The target is phosphoribulokinase from Exiguobacterium.

Target sequence: MNDLIDYIVDEVGQERHTVIGISGHGGAGKTTFADALRARLGDVNYINTDPYITDSMLRKSAMLDYTADGQTHHYKMTACHPSAHHLLSLERDVRMVREGIGFYTIDVPYLERTWIDPAKRITIIEGMSVAFLEPHYFDVSVYLYTDSDTEFARRSVRDIQERGMDLGYLKASHDERRFQYELFMHPHREKFQTVVSTSDNVWTIERSPQKNRSS

Starting minibinder sequence: GIETEIELTLDEMKYLVDIIAPRIVEVLKILVKPNPDSGYTYEDAHMDQYMLLEIYYKLMREIKKAEEQ

Predicted starting complex, target first:
Amino acid sequence: MNDLIDYIVDEVGQERHTVIGISGHGGAGKTTFADALRARLGDVNYINTDPYITDSMLRKSAMLDYTADGQTHHYKMTACHPSAHHLLSLERDVRMVREGIGFYTIDVPYLERTWIDPAKRITIIEGMSVAFLEPHYFDVSVYLYTDSDTEFARRSVRDIQERGMDLGYLKASHDERRFQYELFMHPHREKFQTVVSTSDNVWTIERSPQKNRSS
Amino acid sequence: GIETEIELTLDEMKYLVDIIAPRIVEVLKILVKPNPDSGYTYEDAHMDQYMLLEIYYKLMREIKKAEEQ
């Protein structure tokens, strides 16, 4: 993690206007990485893209059909599906960042809007929705993910302890979310400059700009 | 866009959410499985999704504020 953060801090430099995109599934380590990066970069704009995900109450009724492991599945739309995201609104906001226009992020009941200050040269945009945007919006991009078991372990510990959720329910819902992740979201990692696996709390860089640079 | 102000009661806002939410669900279903015979394009559905979600979240925020008073 620290070597990657050092690289990004050096790439951003001191004077360049920079838009940093961070994406991956829930439990992948996006927030941990974004927080560590913010601690090194100082006074930056930060956009949490969770408000750009369509409310789960609405998605419960939007049923998807898909094939996974040779079986047909019928399940609610998760945030792993691109249609679950308010992409036109997020795209508008990212364009305003790139154009140096001040604005407020979208305002939802669970997360207050944030002023995005055009005087700040660095903006970090972090969340699942980032994966579904065109790569040209980001000067620096990092995609984090884990294997299924690591994802389930991280989610189940939090959800059981903090929310009192039943383990059997969590397992069943995880399996369907993971199928949707593999089908609809995981392929988008190919659009990112850096791809990191955080399985078993081991940070493995699978692709980086140093290996992919044209010279 | 031009922003204006309108006063709605809590009941009126909830009523509007009840109208808007089923339409958002319908638009999401169309985005997943478009019907080429309908004349309602993917771009139409995408623009409707944008407008409906903007209105929905504005209403949900105001309902939350009103219920906290």

Every structure here is a prediction, and every binding outcome is computed from those structures rather than measured.

## Trial 1: Positions 28 and 56

What does p.Leu28His + p.Tyr56Ile do, with one substitution on each binder helix?

Result: A predicted loss against the starting design. Binder Leu28 rested against target Ala62, while binder Tyr56 hydrogen-bonded to target Asp55 and packed against target Leu58. The variant cannot be placed reliably on the target, and neither substitution can be blamed alone.

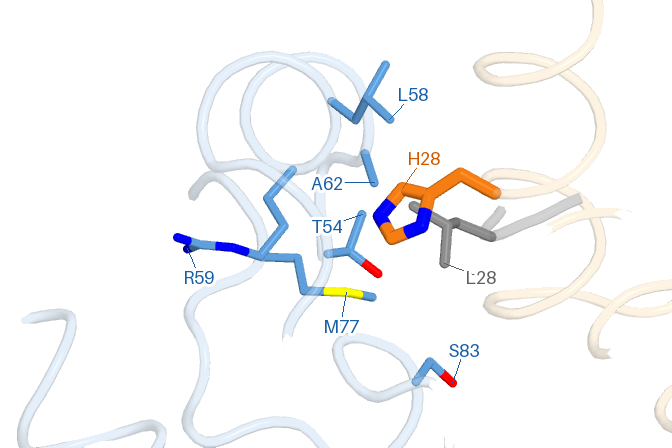
Binder p.Leu28His near target Leu58, Ala62 and Met77, with the old side chain gray, the new one orange and target residues blue. In every panel, a dashed line is a polar contact in that particular model; only those that persist from model to model count as bonds in the text.

## Trial 2: Positions 28 and 57

How does the polar pair p.Leu28Asp + p.Tyr57Asn fare?

Result: Computed binding goes down. Binder Tyr57 hydrogen-bonded to the target backbone at Ile53 and Asp55 and lay against target Val108. Again, no trustworthy complex emerges. Losing that ring or placing a charge beside target Ala62 could each be costly.

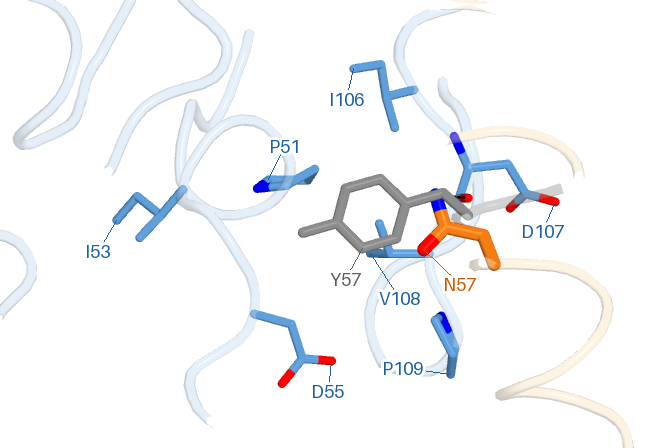
Binder p.Tyr57Asn among target Ile53, Asp55 and Val108.

## Trial 3: Positions 32 and 60

What happens when p.Val32Ala + p.Met60Gly trims both helices?

Result: A predicted gain, making this the running best. Binder Val32 packed against target Leu64, and binder Met60 against target Pro109; their replacements only graze the target. Binder Val25 now reaches target Ala62 and binder Tyr57 reaches target Pro109, although hydrogen bonds to target Ser89 and Ile53 disappear. Less bulk may let the helices settle differently, but the credit belongs to the pair.

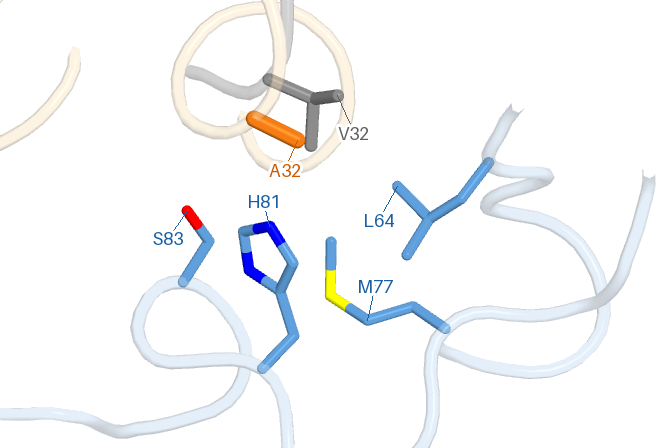
Binder p.Val32Ala beside target Leu64, Met77, His81 and Ser83.

## Trial 4: Lysine at 61

Does p.Arg61Lys, which keeps the positive charge on helix 2, matter?

Result: The design is predicted to bind better, and the substitution stays. Lysine preserves the salt bridge to target Asp107 but drops arginine's contact with target Pro109. Binder Tyr57 gains packing against target Ile106, so the smaller charged group may fit this loop more comfortably.

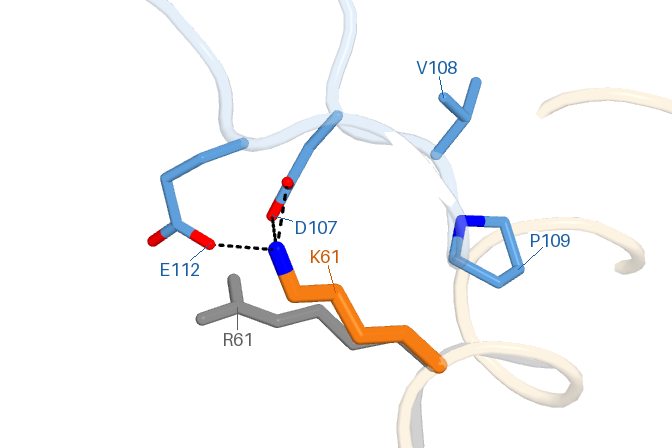
Binder p.Arg61Lys beside target Asp107 and Pro109.

## Trial 5: Histidine at 50

What comes of a smaller ring on helix 2, p.Tyr50His?

Result: A predicted loss. Binder Tyr50 lies across target His86, Leu88 and Ser89 and hydrogen-bonds to target Arg92. Histidine keeps the Leu88 contact and hydrogen-bonds to target His86 and Ser89 instead, while binder Tyr57 leaves target Ile106. The new bonds apparently cannot replace tyrosine's reach and packing.

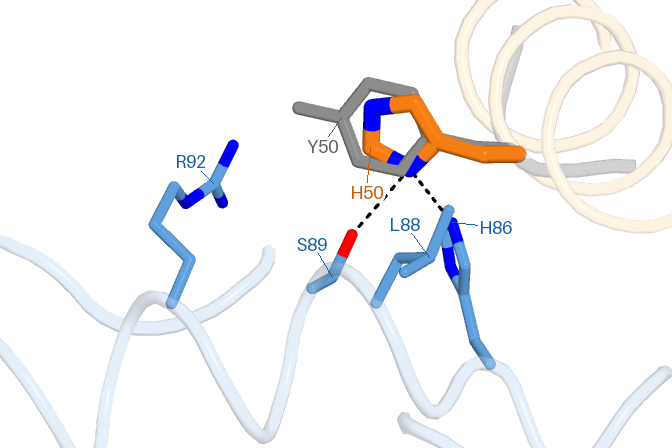
Binder p.Tyr50His with target His86, Leu88, Ser89 and Arg92.

## Trial 6: Alanine at 28

How does shortening a helix 1 side chain with p.Leu28Ala play out?

Result: Computed binding goes down sharply. Leucine touches target Ala62 and Met77, whereas alanine retains only Met77. Binder Tyr57 also loses target Ile106. Leucine's nonpolar bulk probably fills a space that a methyl group cannot.

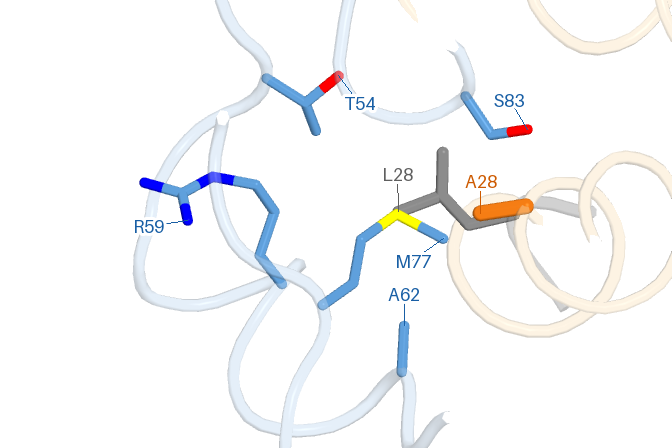
Binder p.Leu28Ala near target Ala62 and Met77.

## Trial 7: Positions 50 and 61

What if histidine accompanies the original arginine, in p.Tyr50His + p.Lys61Arg?

Result: A large predicted loss. Binder His50 keeps target Leu88 and Ser89 but misses His86 and Arg92. Binder Arg61 holds the salt bridge to target Asp107 and adds a hydrogen bond to its backbone, while binder Tyr57 loses target Pro109. Trials 4 and 5 disfavor each residue separately, so both probably contribute.

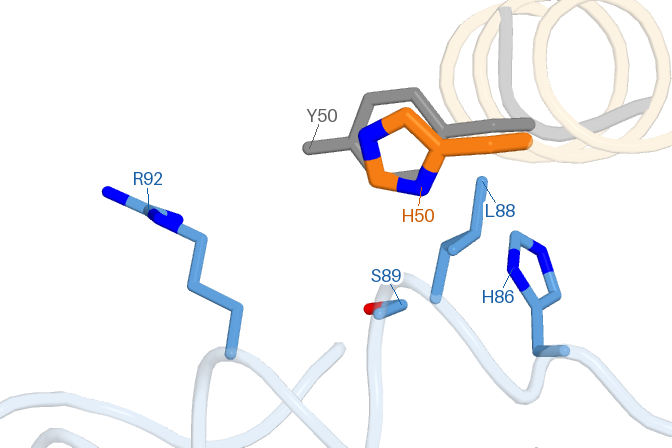
The binder's p.Tyr50His substitution facing target His86, Leu88, Ser89 and Arg92.

## Trial 8: Positions 25 and 29

How does helix 1 respond to p.Val25Lys + p.Lys29Pro?

Result: The variant is predicted to bind far worse. Binder Val25 nestles against target Leu58, Ser61 and Ala62; lysine there retains only Leu58. Binder Pro29 still meets target Ala62, but other contacts shift, and binder Tyr56 loses its hydrogen bond to target Asp55. A charge in a snug site or proline's disruption of the helix could be responsible.

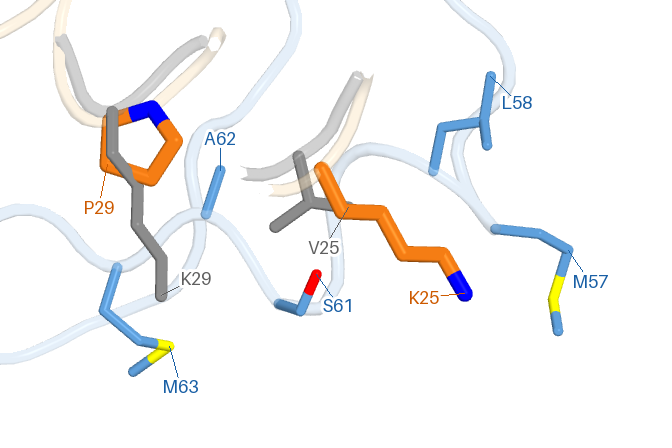
Binder p.Val25Lys + p.Lys29Pro alongside target Leu58, Ser61 and Ala62.

## Trial 9: Glutamine at 29

What does removing a charge with p.Lys29Gln do?

Result: Computed binding is about the same, so the running best keeps lysine. Both side chains rest against target Ala62, suggesting that this contact does not need the charge.

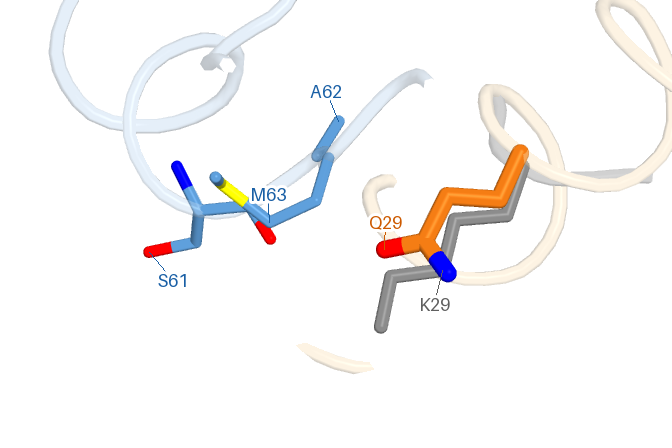
Binder p.Lys29Gln near target Ser61, Ala62 and Met63.

## Trial 10: Leucine at 32

What follows when p.Ala32Leu adds nonpolar bulk to helix 1?

Result: A large predicted loss. Binder Ala32 just brushes target Leu64, Met77, His81 and Ser83. With leucine, there is no dependable placement to inspect. Crowding is a plausible explanation, consistent with the valine-to-alanine change in trial 3.

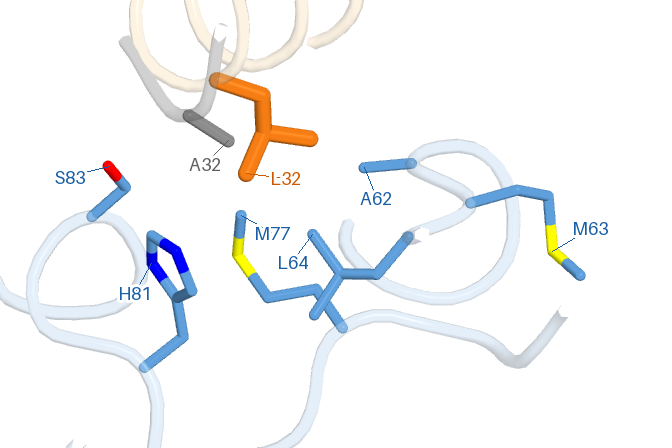
Binder p.Ala32Leu among target Leu64, Met77, His81 and Ser83.

## Trial 11: Glutamine at 25

How does the neutral, polar substitution p.Val25Gln fare?

Result: Computed binding goes down steeply. Glutamine keeps target Leu58 but loses Ser61 and Ala62. Its neighbors shift too: binder Leu28 trades target Ala62 and Met77 for Arg59, and binder Lys29 moves from target Ala62 to Ser61. Compact, nonpolar valine seems to help seat helix 1.

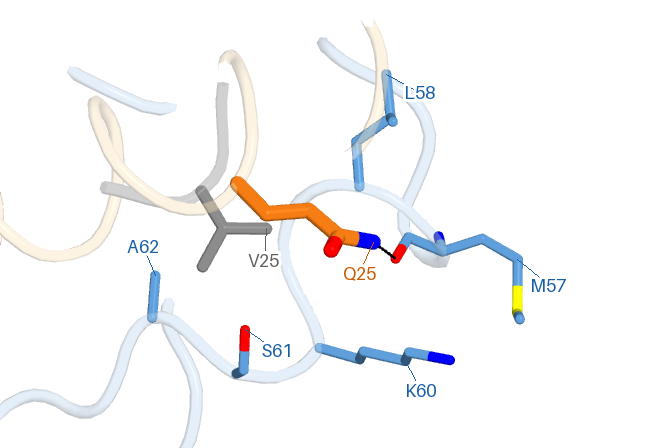
Binder p.Val25Gln beside target Leu58, Ser61 and Ala62.

## Trial 12: Lysine at 49

Does adding a charge to helix 2 with p.Gln49Lys make a difference?

Result: Predicted binding is essentially unchanged, and glutamine stays. Either side chain hydrogen-bonds to the target backbone at Ser83 and His85. A flexible hydrogen-bond donor appears sufficient, charged or not.

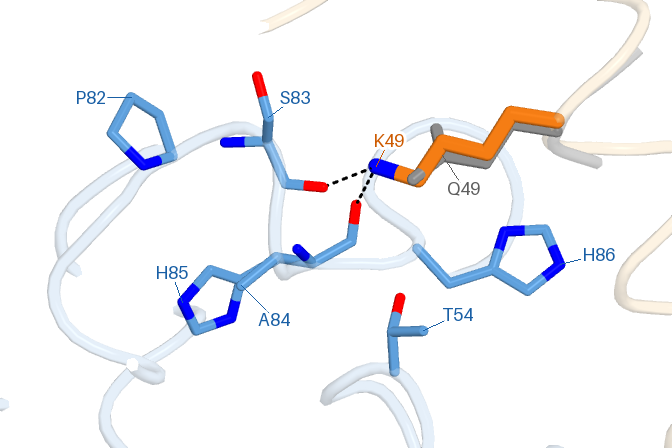
Binder p.Gln49Lys near target Ser83 and His85.

## Trial 13: Leucine at 46

What is the effect of p.His46Leu on helix 2?

Result: A predicted gain, and leucine joins the running best. Histidine packed against target Leu88, which leucine only skims, so the contacts do not explain the improvement. Leucine's stronger tendency to form helices is one possible reason.

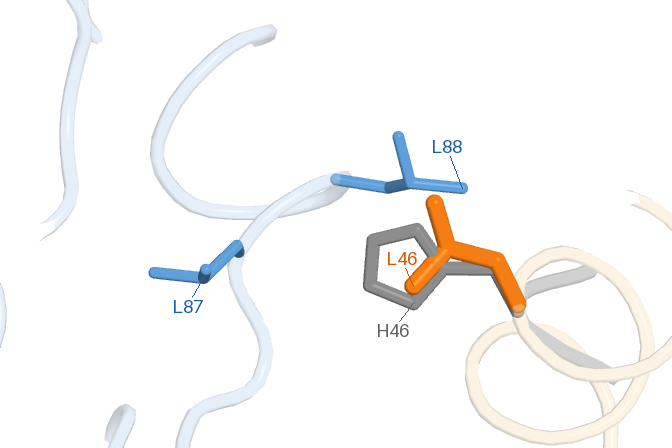
Binder p.His46Leu beside target Leu87 and Leu88.

## Trial 14: Tyrosine at 29

How does an aromatic ring on helix 1, p.Lys29Tyr, compare?

Result: The design is predicted to bind worse. Tyrosine gives up lysine's packing against target Ala62 and makes only glancing contact with target Met63. Since glutamine was tolerated, a slender, flexible side chain may suit this spot better than a ring.

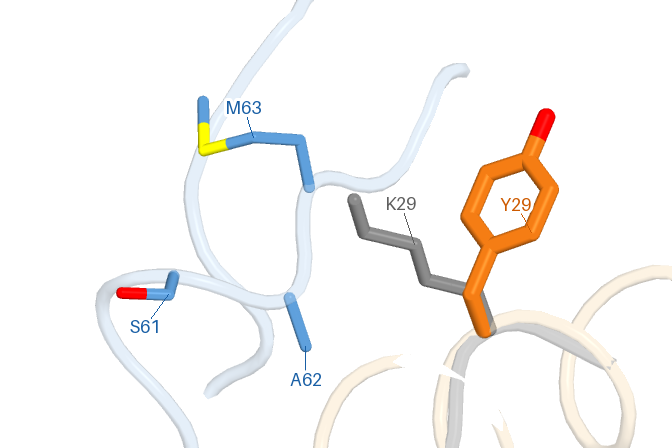
Binder p.Lys29Tyr alongside target Ser61, Ala62 and Met63.

## Trial 15: Isoleucine at 50

What about a branched, nonpolar side chain, with p.Tyr50Ile?

Result: Computed binding goes down. Isoleucine retains target Leu88 but loses the packing against target His86 and Ser89 and the hydrogen bond to target Arg92. Contacts elsewhere also rearrange. As with histidine, the likely shortfall is the absence of tyrosine's broad ring and far-reaching hydroxyl.

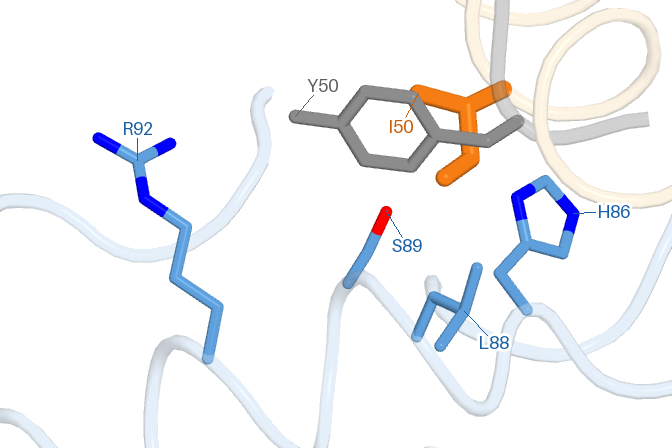
Binder p.Tyr50Ile with target His86, Leu88, Ser89 and Arg92.

## The final design

The best design overall carries p.Val32Ala + p.His46Leu + p.Met60Gly + p.Arg61Lys. It is predicted to bind far better than the start, with a confidently modelled interface.

Final sequence: GIETEIELTLDEMKYLVDIIAPRIVEVLKILAKPNPDSGYTYEDALMDQYMLLEIYYKLGKEIKKAEEQ

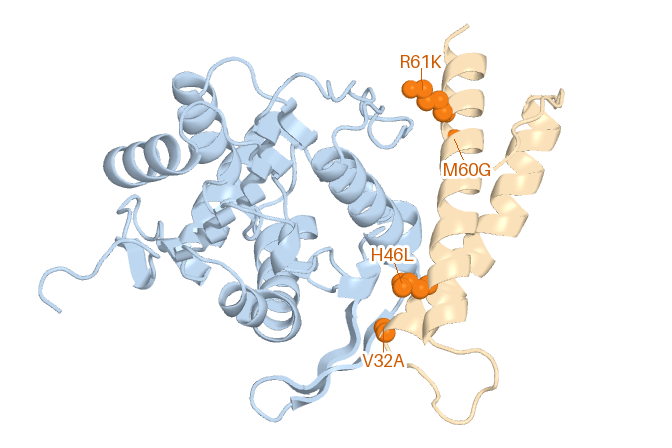
The final complex, with the target pale blue, the binder pale orange and side chains that differ from the start as orange spheres.

## What this target wants

On binder helix 1, the predictions favor nonpolar side chains of matched size: compact Val25 against target Leu58, Ser61 and Ala62, larger Leu28 against target Ala62 and Met77, and small Ala32. Position 29 accepts lysine or glutamine.

On helix 2, they favor Tyr50, which combines packing with a hydrogen bond to target Arg92, and lysine over arginine at 61 for the salt bridge to target Asp107. Position 49 accepts glutamine or lysine as a donor to the target backbone, and leucine beats histidine at 46. Binder Tyr56 and Tyr57 both hydrogen-bond to target Asp55 and look worth keeping, though they, like position 60, were changed only in paired substitutions.

The predictions argue against long polar side chains at binder position 25, shrinking Leu28, tyrosine at 29, leucine's bulk at 32, and trading Tyr50 for a residue with less reach.